The target was a MutT protein, annotated as DNA mismatch repair protein MutT. The site in question spanned several strands, the helices beside them and loops including the N-terminus, with a mix of aromatic, aliphatic and charged side chains.

The target sequence: MSAKLPSFVRVVIQNEKRELLVIFEKKWNCWVFPGGKIEPNETPLEAAKREVFEETNLIIEDSEIVAEQAFDTKNQGRMGYLVKANKYSGEIKIKELDKITDIKFKQIDYDFAVNRLFYPIIFEAD

The starting binder, a helical miniprotein of 92 residues: MSEIAERLEEVIKENKDEIKEISKKYGVPFVDLVVIFFAMPPEMIKIFKKKLEELSKIAKEKGVSLVDVVAPLLGLDEEEIFELQEIVREIP

The predicted pose of the binder on its target:
């Protein structure tokens, strides 16, 4: 392991019914927001666009960081970012079947999710 | 010893009694709780503690560890979790 853990993003994608997109990650056996580690020389918004496309086939056209949280006890530079997709296009497809077994929109309160950063991940695993 | 190992040791020193209590009550390995306390920001640790009963039940129902249940919140992959666990095991 390197001396420093990488920062990461989670992405909030809302449909017309105000449902939020979640993916079922086989490795964690739970529903999570799309996202992943931020790569070297990548901004959080670039990471969000890349991860969402890789995981869901959706293309983010406009997005913004809506929350951020330091993820180490001493604020040593590891950050979690919550990114909101303000505009996106495309059709949902599971492209990483060895990792992701399902994608769906789920009724999750947006304001509650933003205030909790990562709420939909743990408590809605079936 | 790496900077990460020093910070893990710090987590143990600061939280040992509480982590031991949680470990005994919920049957969660001490090592796993140290990793969780290290990787989670303080606000999330508060929520984690309040939901320990629910999270532990989910872990049991799914046949996985508590670390596996919360790993998506930690932003860590399996290899990173394993390496942190190994470091914790080597702290006296």
């Amino acid at each position: 392991m390197s001396a420093k853990l990488p920062s990461f993003v989670r992405v909030v994608i809302q449909n017309e019914k105000r449902e939020l997109l979640v993916i079922f990650e086989k490795k964690w056996n739970c529903w999570v927001f799309p996202g992943g580690k931020i790569e070297p020389n990548e901004t959080p918004l670039e990471a969000a666009k890349r991860e969402v496309f890789e995981e869901t086939n959706l293309i983010i056209e406009d997005s913004e960081i809506v929350a951020e949280q330091a993820f180490d006890t001493k604020n040593q530079g590891r950050m979690g970012y919550l990114v909101k997709a303000n505009k996106y296009s495309g059709e949902i497809k599971i492209k990483e079947l060895d990792k992701i077994t399902d994608i769906k929109f789920k009724q999750i309160d947006y304001d509650f999710a933003v205030n909790r950063l990562f709420y939909p991940i743990i408590f809605e695993a079936d | 010893m790496s900077e990460i190992a020093e910070r893990l040791e710090e987590v143990i020193k600061e939280n040992k009694d509480e982590i031991k209590e949680i470990s005994k009550k919920y049957g969660v390995p001490f090592v796993d709780l140290v990793v969780i306390f290290f990787a989670m920001p303080p606000e999330m640790i508060k929520i984690f503690k309040k939901k320990l009963e629910e999270l532990s039940k989910i872990a049991k129902e799914k046949g996985v560890s508590l670390v596996d249940v919360v790993a998506p919140l930690l932003g860590l992959d399996e290899e990173e979790i394993f390496e942190l666990q190994e470091i914790v095991r080597e702290i006296p």

Every verdict on binding below came from a prediction, and the structures too were computed rather than measured. A script chose swaps in the binder and applied them to the best design so far, called the parent sequence.

The first design was Ala39Leu/Glu54Phe/Asp77Tyr. In the binder, Ala39 had grazed the target's Phe71 and Arg78, Glu54 had no lasting partner, and Asp77 had formed a salt bridge with the target's Lys37. Set against the parent sequence, the variant was predicted to be a roughly equivalent binder, and it was not kept. Its position on the target was too uncertain to interpret any of the swaps.

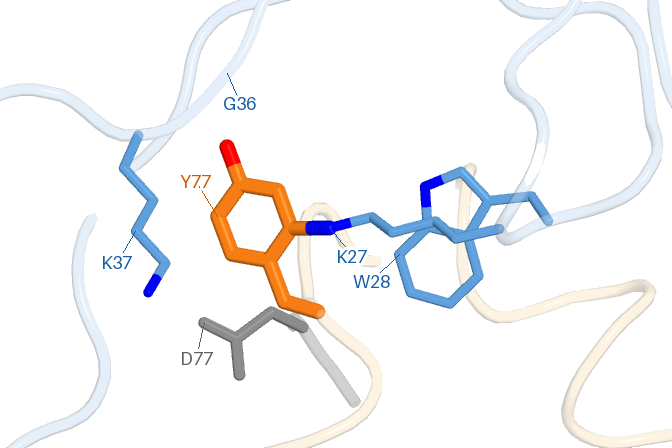
Asp77Tyr, with the old side chain in gray, the new one in orange, and the target's Lys27, Trp28 and Lys37 in blue. Only one of the repeated predictions is pictured each time, with dashes for its possible hydrogen bonds; a bond that most other predictions lack is treated as absent in the text.

Glu80Asp shortened an acidic side chain in the binder's fifth helix that had paired with the target's Lys37. This form performed better than the parent sequence in the prediction and was carried forward. Asp80 preserved the salt bridge and also rested against the target's Leu5, while the binder's Asp68 and Leu73 picked up the target's Trp28 and Tyr119, respectively. The shorter side chain may have let the surfaces settle closer without sacrificing the charge pair.

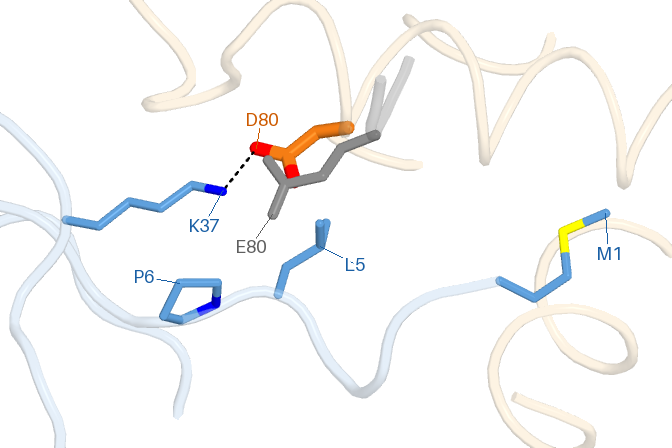
Glu80Asp beside the target's Met1, Leu5, Pro6 and Lys37.

Val64Ile/Leu73Val/Leu74Val changed the fourth helix and the loop before it. Val64 had skimmed the target's Trp28 and Asn29, Leu73 had lain against its Phe118, Tyr119 and Ile122, and Leu74 had touched its Phe71 while making a backbone hydrogen bond to its Arg78. After these swaps, predicted affinity was higher, and all three were kept. Ile64 now sat against the target's Trp28, Val73 met its Leu117 and Phe118, and Val74 retained the old contacts. The binder's Glu43 also gained a hydrogen bond to the target's Gln69. A closer hydrophobic fit seemed plausible, though no single swap could be credited.

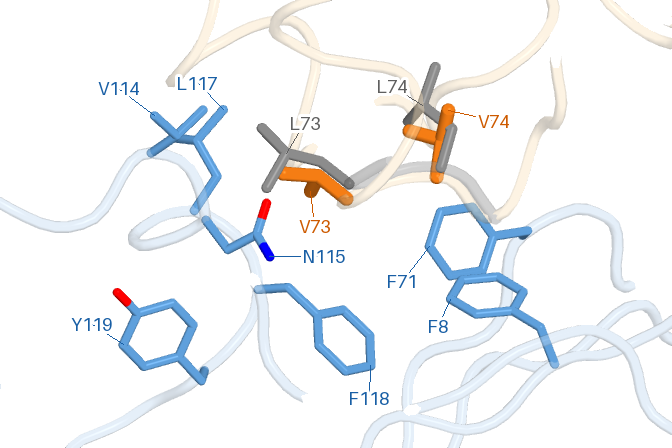
Leu73Val and Leu74Val among target residues including Phe71, Leu117, Phe118 and Tyr119.

Gly75Ala added a methyl group to a binder loop residue whose backbone hydrogen-bonded to the target's Arg78. In computed binding, the advantage went to the parent sequence. Alanine kept that bond and reached the target's Phe8, but the binder's Val73 lost the target's Phe118, and Glu43 lost its hydrogen bond. Glycine allows backbone angles that other residues resist, and this loop may have needed them.

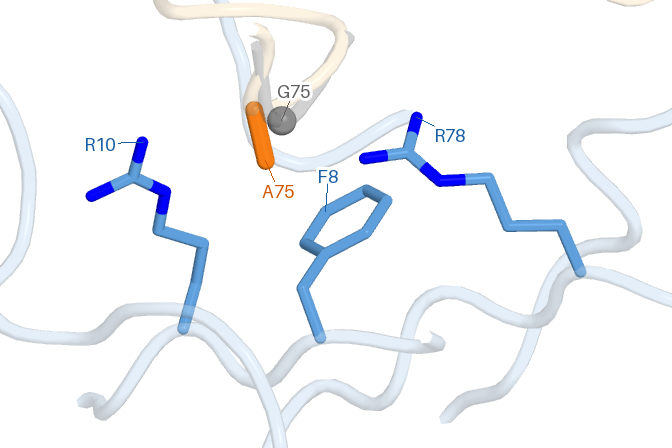
Gly75Ala with the target's Phe8, Arg10 and Arg78.

Next came Glu43Ala, at the third-helix residue that hydrogen-bonded to the target's Gln69. Modelled binding was essentially unaffected, so the parent sequence stayed. Alanine made no consistent contact, suggesting that the bond had been worth little, as is common where water can satisfy both partners.

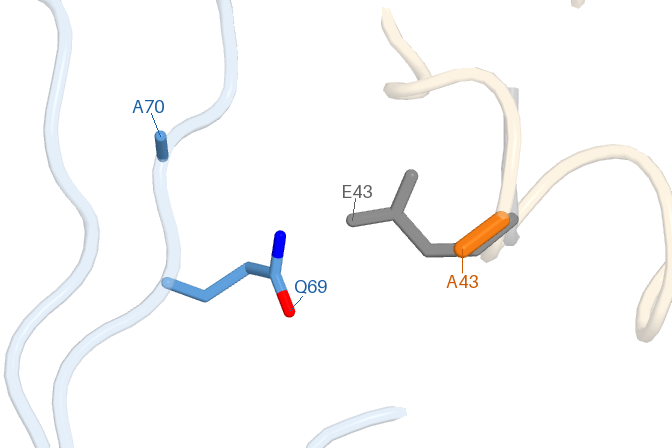
Glu43Ala near the target's Gln69 and Ala70.

Pro72Asn replaced a fourth-helix proline that had nestled against the target's Trp28 and Val32, its backbone hydrogen-bonded to the target's Arg10. The variant was a weaker predicted binder than the parent sequence. Asparagine kept the bond and the Trp28 contact but traded Val32 for the target's Pro120, and the binder shifted. A polar amide was probably a poor substitute for a rigid, nonpolar ring on this surface.

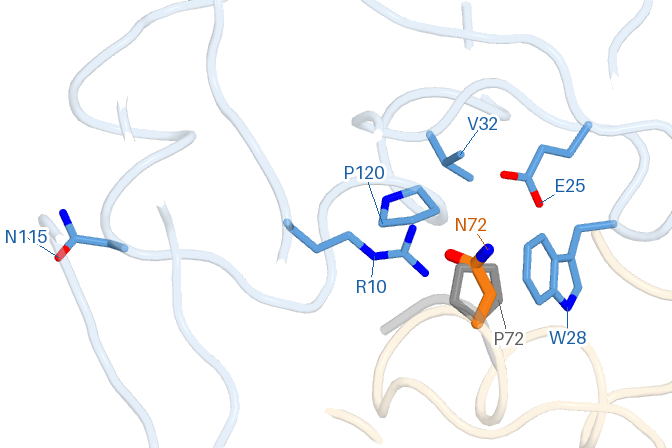
Pro72Asn with target residues including Arg10, Trp28, Val32 and Pro120.

Lys51Ser removed a positive charge from the third helix, where it had sat close to the target's likewise positive Arg116. The serine form was predicted to outperform the parent sequence and took its place. Ser51 and the binder's Leu55 now met the target's Leu117, while the binder's Met40 and Ile47 reached the target's Phe118. Relief of repulsion may have helped, and the small side chain probably gave its neighbours room to close on this hydrophobic patch.

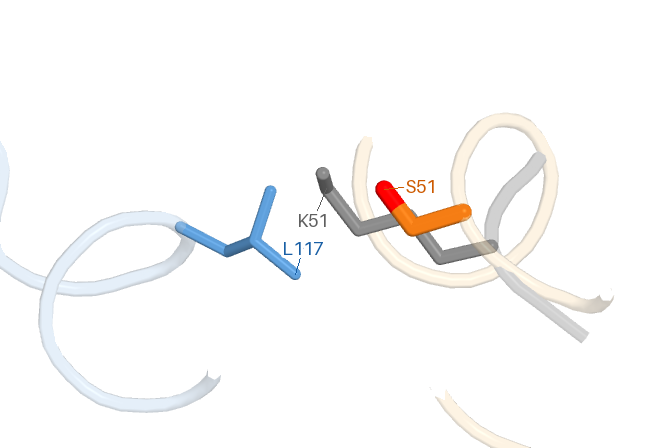
Lys51Ser beside the target's Leu117.

Glu54Ser/Ile81Met/Glu83Lys altered the third and fifth helices. Glu54 had only brushed the target's Ala113 and Leu117, Ile81 had leaned on its Trp28, and Glu83 had lightly touched its Met1. After the swaps, expected affinity was far lower. Lys83 lay against the target's Met1, but Ser54 and Met81 found no stable partners. The binder moved, and its Met40 and Ile47 came away from the target's Phe118. Looser packing there and at Trp28 could explain the drop, although the blame could not be divided among the swaps.

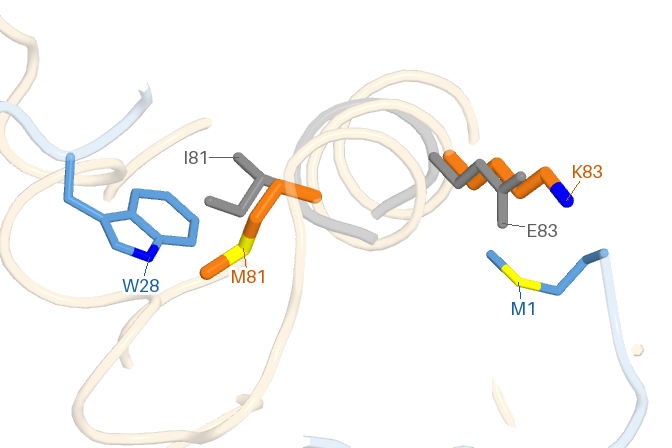
Glu83Lys and Ile81Met with the target's Met1 and Trp28.

Val69Phe enlarged a fourth-helix residue that touched the target's Val114. The comparison of predicted binding favored the parent sequence. Phenylalanine reached no new partner, while the binder's Ile47 lost the target's Phe118 and the binder's Glu78 lost the target's Lys27. The ring may have propped the surfaces apart.

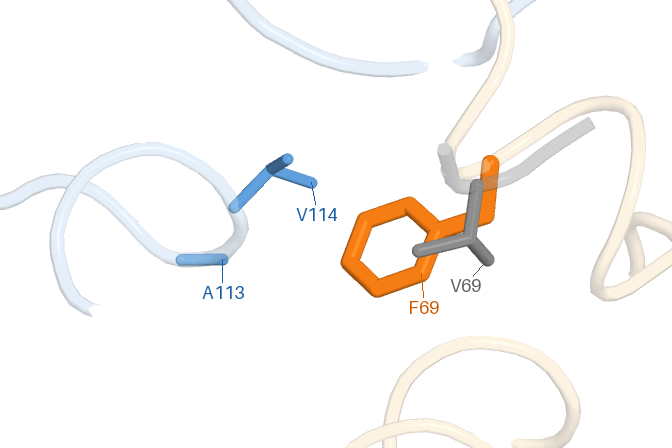
Val69Phe next to the target's Ala113 and Val114.

The next design, Phe48Tyr, added a hydroxyl to a third-helix ring in marginal contact with the target's Phe118. Computed binding was diminished. Tyr48 had no persistent contact, and the binder's Ile47 again slipped off Phe118, although its Glu54 gained a salt bridge to the target's Arg116. The hydroxyl may have disturbed how the helix sat, but the contacts offered no direct explanation.

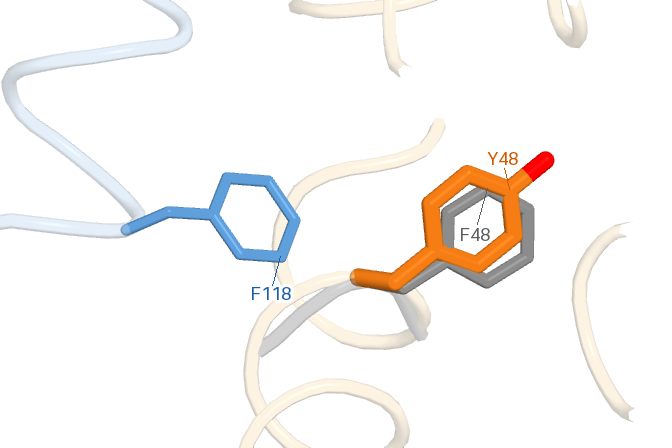
Phe48Tyr near the target's Phe118.

Met44Tyr put an aromatic ring in the third helix where methionine had rested against the target's Phe71 and Phe118. Relative to the parent sequence, the variant was modelled as a far weaker binder. Tyrosine touched the target's Gln69, Phe71, Leu117 and Tyr119 but no longer its Phe118, and the binder's Met40, Ile47 and Ser51 all lost contacts with the Leu117 and Phe118 patch. The rigid ring apparently could not reproduce methionine's fit, however widely it reached.

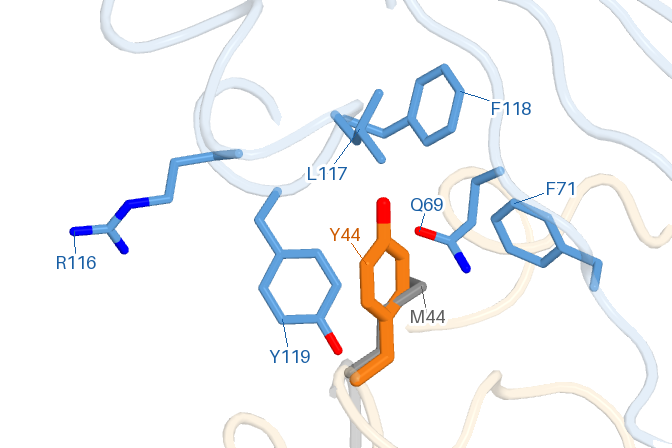
Met44Tyr among target residues including Gln69, Phe71, Leu117, Phe118 and Tyr119.

Ser51Leu placed a larger, nonpolar side chain where serine touched the target's Leu117. This form fared worse than the parent sequence in the prediction. Leucine still met Leu117, and the binder's Val73 gained the target's Val114, but the binder's Ile47 lost the target's Phe118. With serine preferred over both lysine and leucine, small size seemed to matter here, beyond the removal of charge.

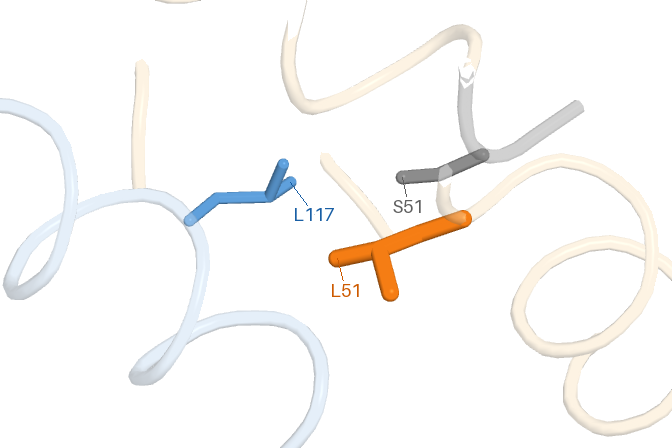
Ser51Leu beside the target's Leu117.

Ala71Tyr changed a fourth-helix residue whose methyl group lay against the target's Trp28. After the swap, computed affinity was much lower. Tyrosine still touched Trp28, and new contacts appeared elsewhere, including a salt bridge from the binder's Glu14 to the target's Lys74. However, the binder's Met40 and Ser51 left the target's Phe118 and Leu117, respectively. Bulk at one spot probably levered another part of the interface loose.

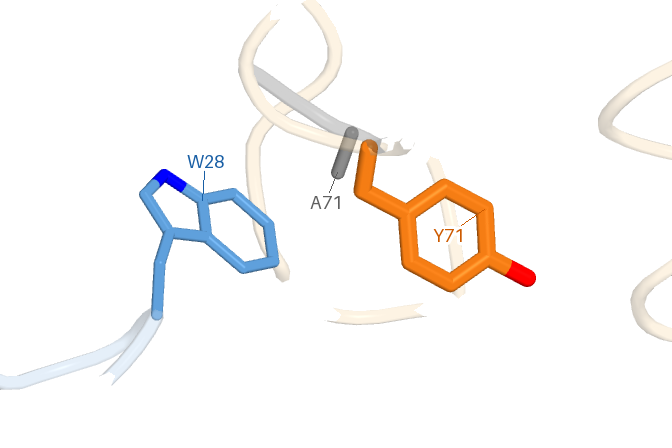
Ala71Tyr with the target's Trp28.

Met44Gly removed the binder side chain that met the target's Phe71 and Phe118. In predicted binding, the parent sequence held a large advantage. Glycine merely grazed the target's Tyr119, and the binder slid, its Met40 and Ile47 leaving the target's Phe118 for Pro120 and Tyr119. Methionine had likely filled a space that held the third helix in register.

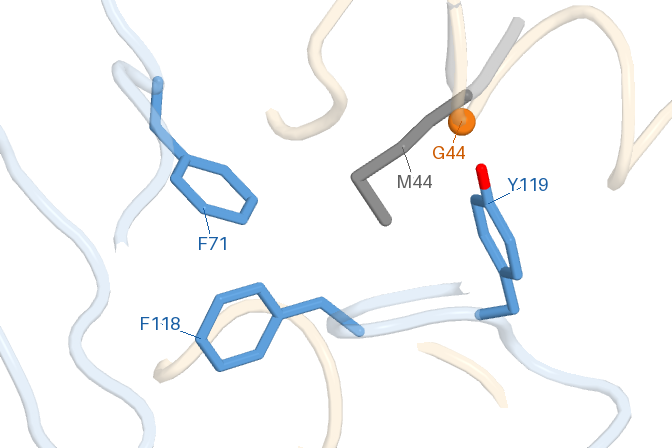
Met44Gly with the target's Phe71, Phe118 and Tyr119.

Ile58Lys was examined next, at a third-helix position that had only faint contact with the target's Ala113 and Val114. Modelled binding was reduced. Lysine instead brushed the target's Ile122 and Glu124 without forming a salt bridge, and the binder's Ile47, Ser51 and Leu55 all lost the target's Leu117. Isoleucine may have contributed indirectly, by supporting the packing of its neighbours.

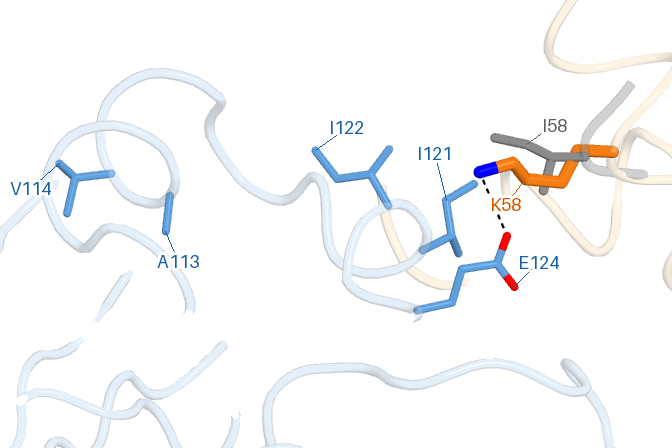
Ile58Lys near target residues including Ala113, Val114, Ile122 and Glu124.

Asp80Tyr replaced the binder aspartate that touched the target's Leu5 and paired with its Lys37. Set against the parent sequence, this variant was predicted to be a much weaker binder. Tyrosine spread over the target's Met1, Leu5 and Pro6, but the salt bridge was gone. Both acidic residues at this position had made that bridge, and the added packing apparently could not replace it.

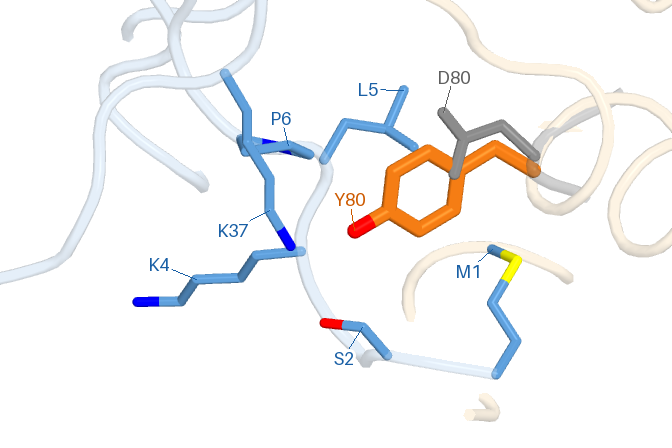
Asp80Tyr with target residues including Met1, Leu5, Pro6 and Lys37.

Asp68Ser put a small, neutral residue in the fourth helix where aspartate had lain against the target's Trp28. The serine form performed better than the parent sequence in the calculation and was carried forward. Ser68 kept the Trp28 contact, and the only other change was that the binder's Glu78 lost the target's Lys27. The contacts did not explain the gain, though a hydroxyl may have been cheaper than a carboxylate to shield from water beside the ring.

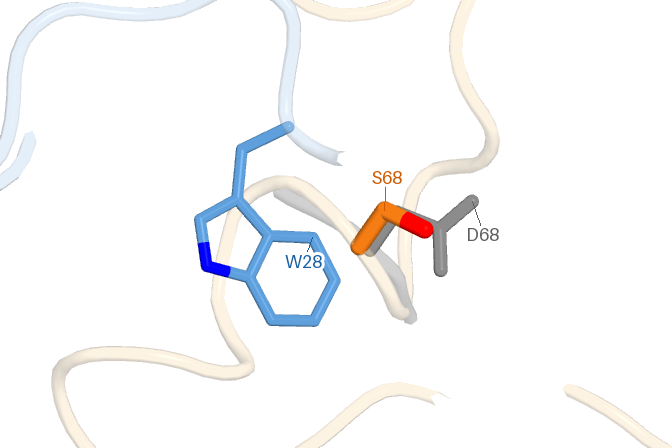
Asp68Ser beside the target's Trp28.

Pro72Glu introduced a charge where the binder's proline met the target's Trp28 and Val32 and bonded through its backbone to the target's Arg10. Afterward, predicted affinity was far lower. Glutamate kept those contacts and added a salt bridge to Arg10, but it also approached the target's negatively charged Glu25, and the binder's Lys62 lost its salt bridge to the target's Asp111. Since asparagine had also fallen short, losing the proline ring was a likely cause, perhaps compounded by repulsion.

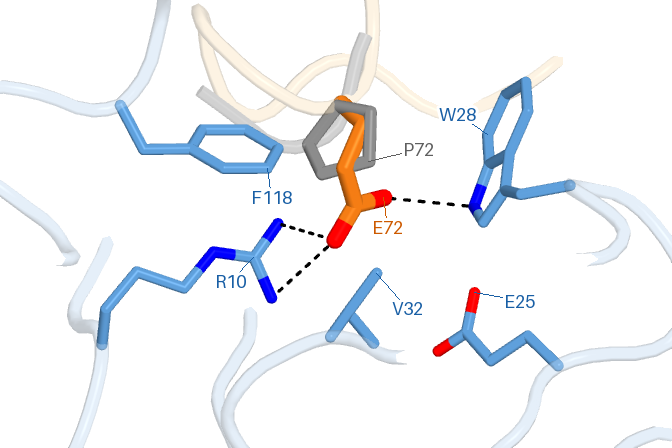
Pro72Glu among target residues including Arg10, Glu25, Trp28 and Val32.

Met44Leu exchanged the binder methionine lying against the target's Phe71 and Phe118 for a branched residue of similar size. Computed binding favored the parent sequence by a wide margin. Leucine touched the same rings, so the contacts alone did not account for the drop. Together with the tyrosine and glycine designs, it suggested that methionine's slender, flexible shape mattered more than hydrophobicity alone.

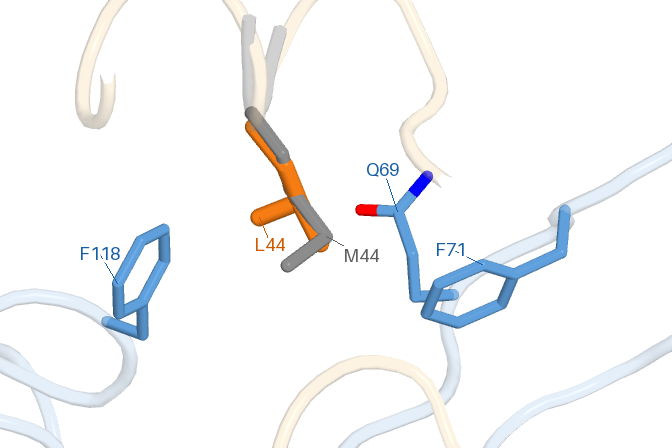
Met44Leu with the target's Gln69, Phe71 and Phe118.

The best design overall was the one that added Asp68Ser, carrying Lys51Ser/Val64Ile/Asp68Ser/Leu73Val/Leu74Val/Glu80Asp in total. It was predicted to bind far better than the starting binder, and its interface was modelled with confidence.

Its sequence: MSEIAERLEEVIKENKDEIKEISKKYGVPFVDLVVIFFAMPPEMIKIFKKSLEELSKIAKEKGISLVSVVAPVVGLDEEDIFELQEIVREIP

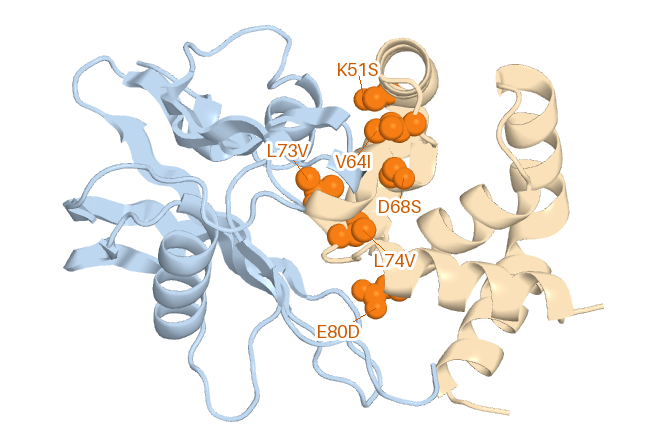
The whole final complex, with the target in pale blue, the binder in pale orange, and side chains that differ from the start as orange spheres.

The predictions favored a binder that fitted closely against two hydrophobic areas of the target. At the target's Phe71, Leu117 and Phe118, they preferred methionine at binder position 44 and a small serine at 51, flanked by nonpolar Met40, Ile47 and Leu55. Around the target's Trp28, they preferred a neutral serine at binder position 68, a small alanine at 71 and proline at 72, with Ile81 alongside. The binder's Ile64, Val73 and Val74 were favored as a group. Glycine at 75, its backbone bonded to the target's Arg78, and a short acid at 80, paired with the target's Lys37, completed the pattern.

The predictions disfavored extra bulk at binder positions 51, 69, 71 and 75, a hydroxyl on Phe48, a positive charge at 58, an aromatic ring in place of the acid at 80, and every replacement tried for Met44 or Pro72. Above all, they counted against swaps that gained contacts elsewhere while loosening the binder's hold on the target's Leu117 and Phe118.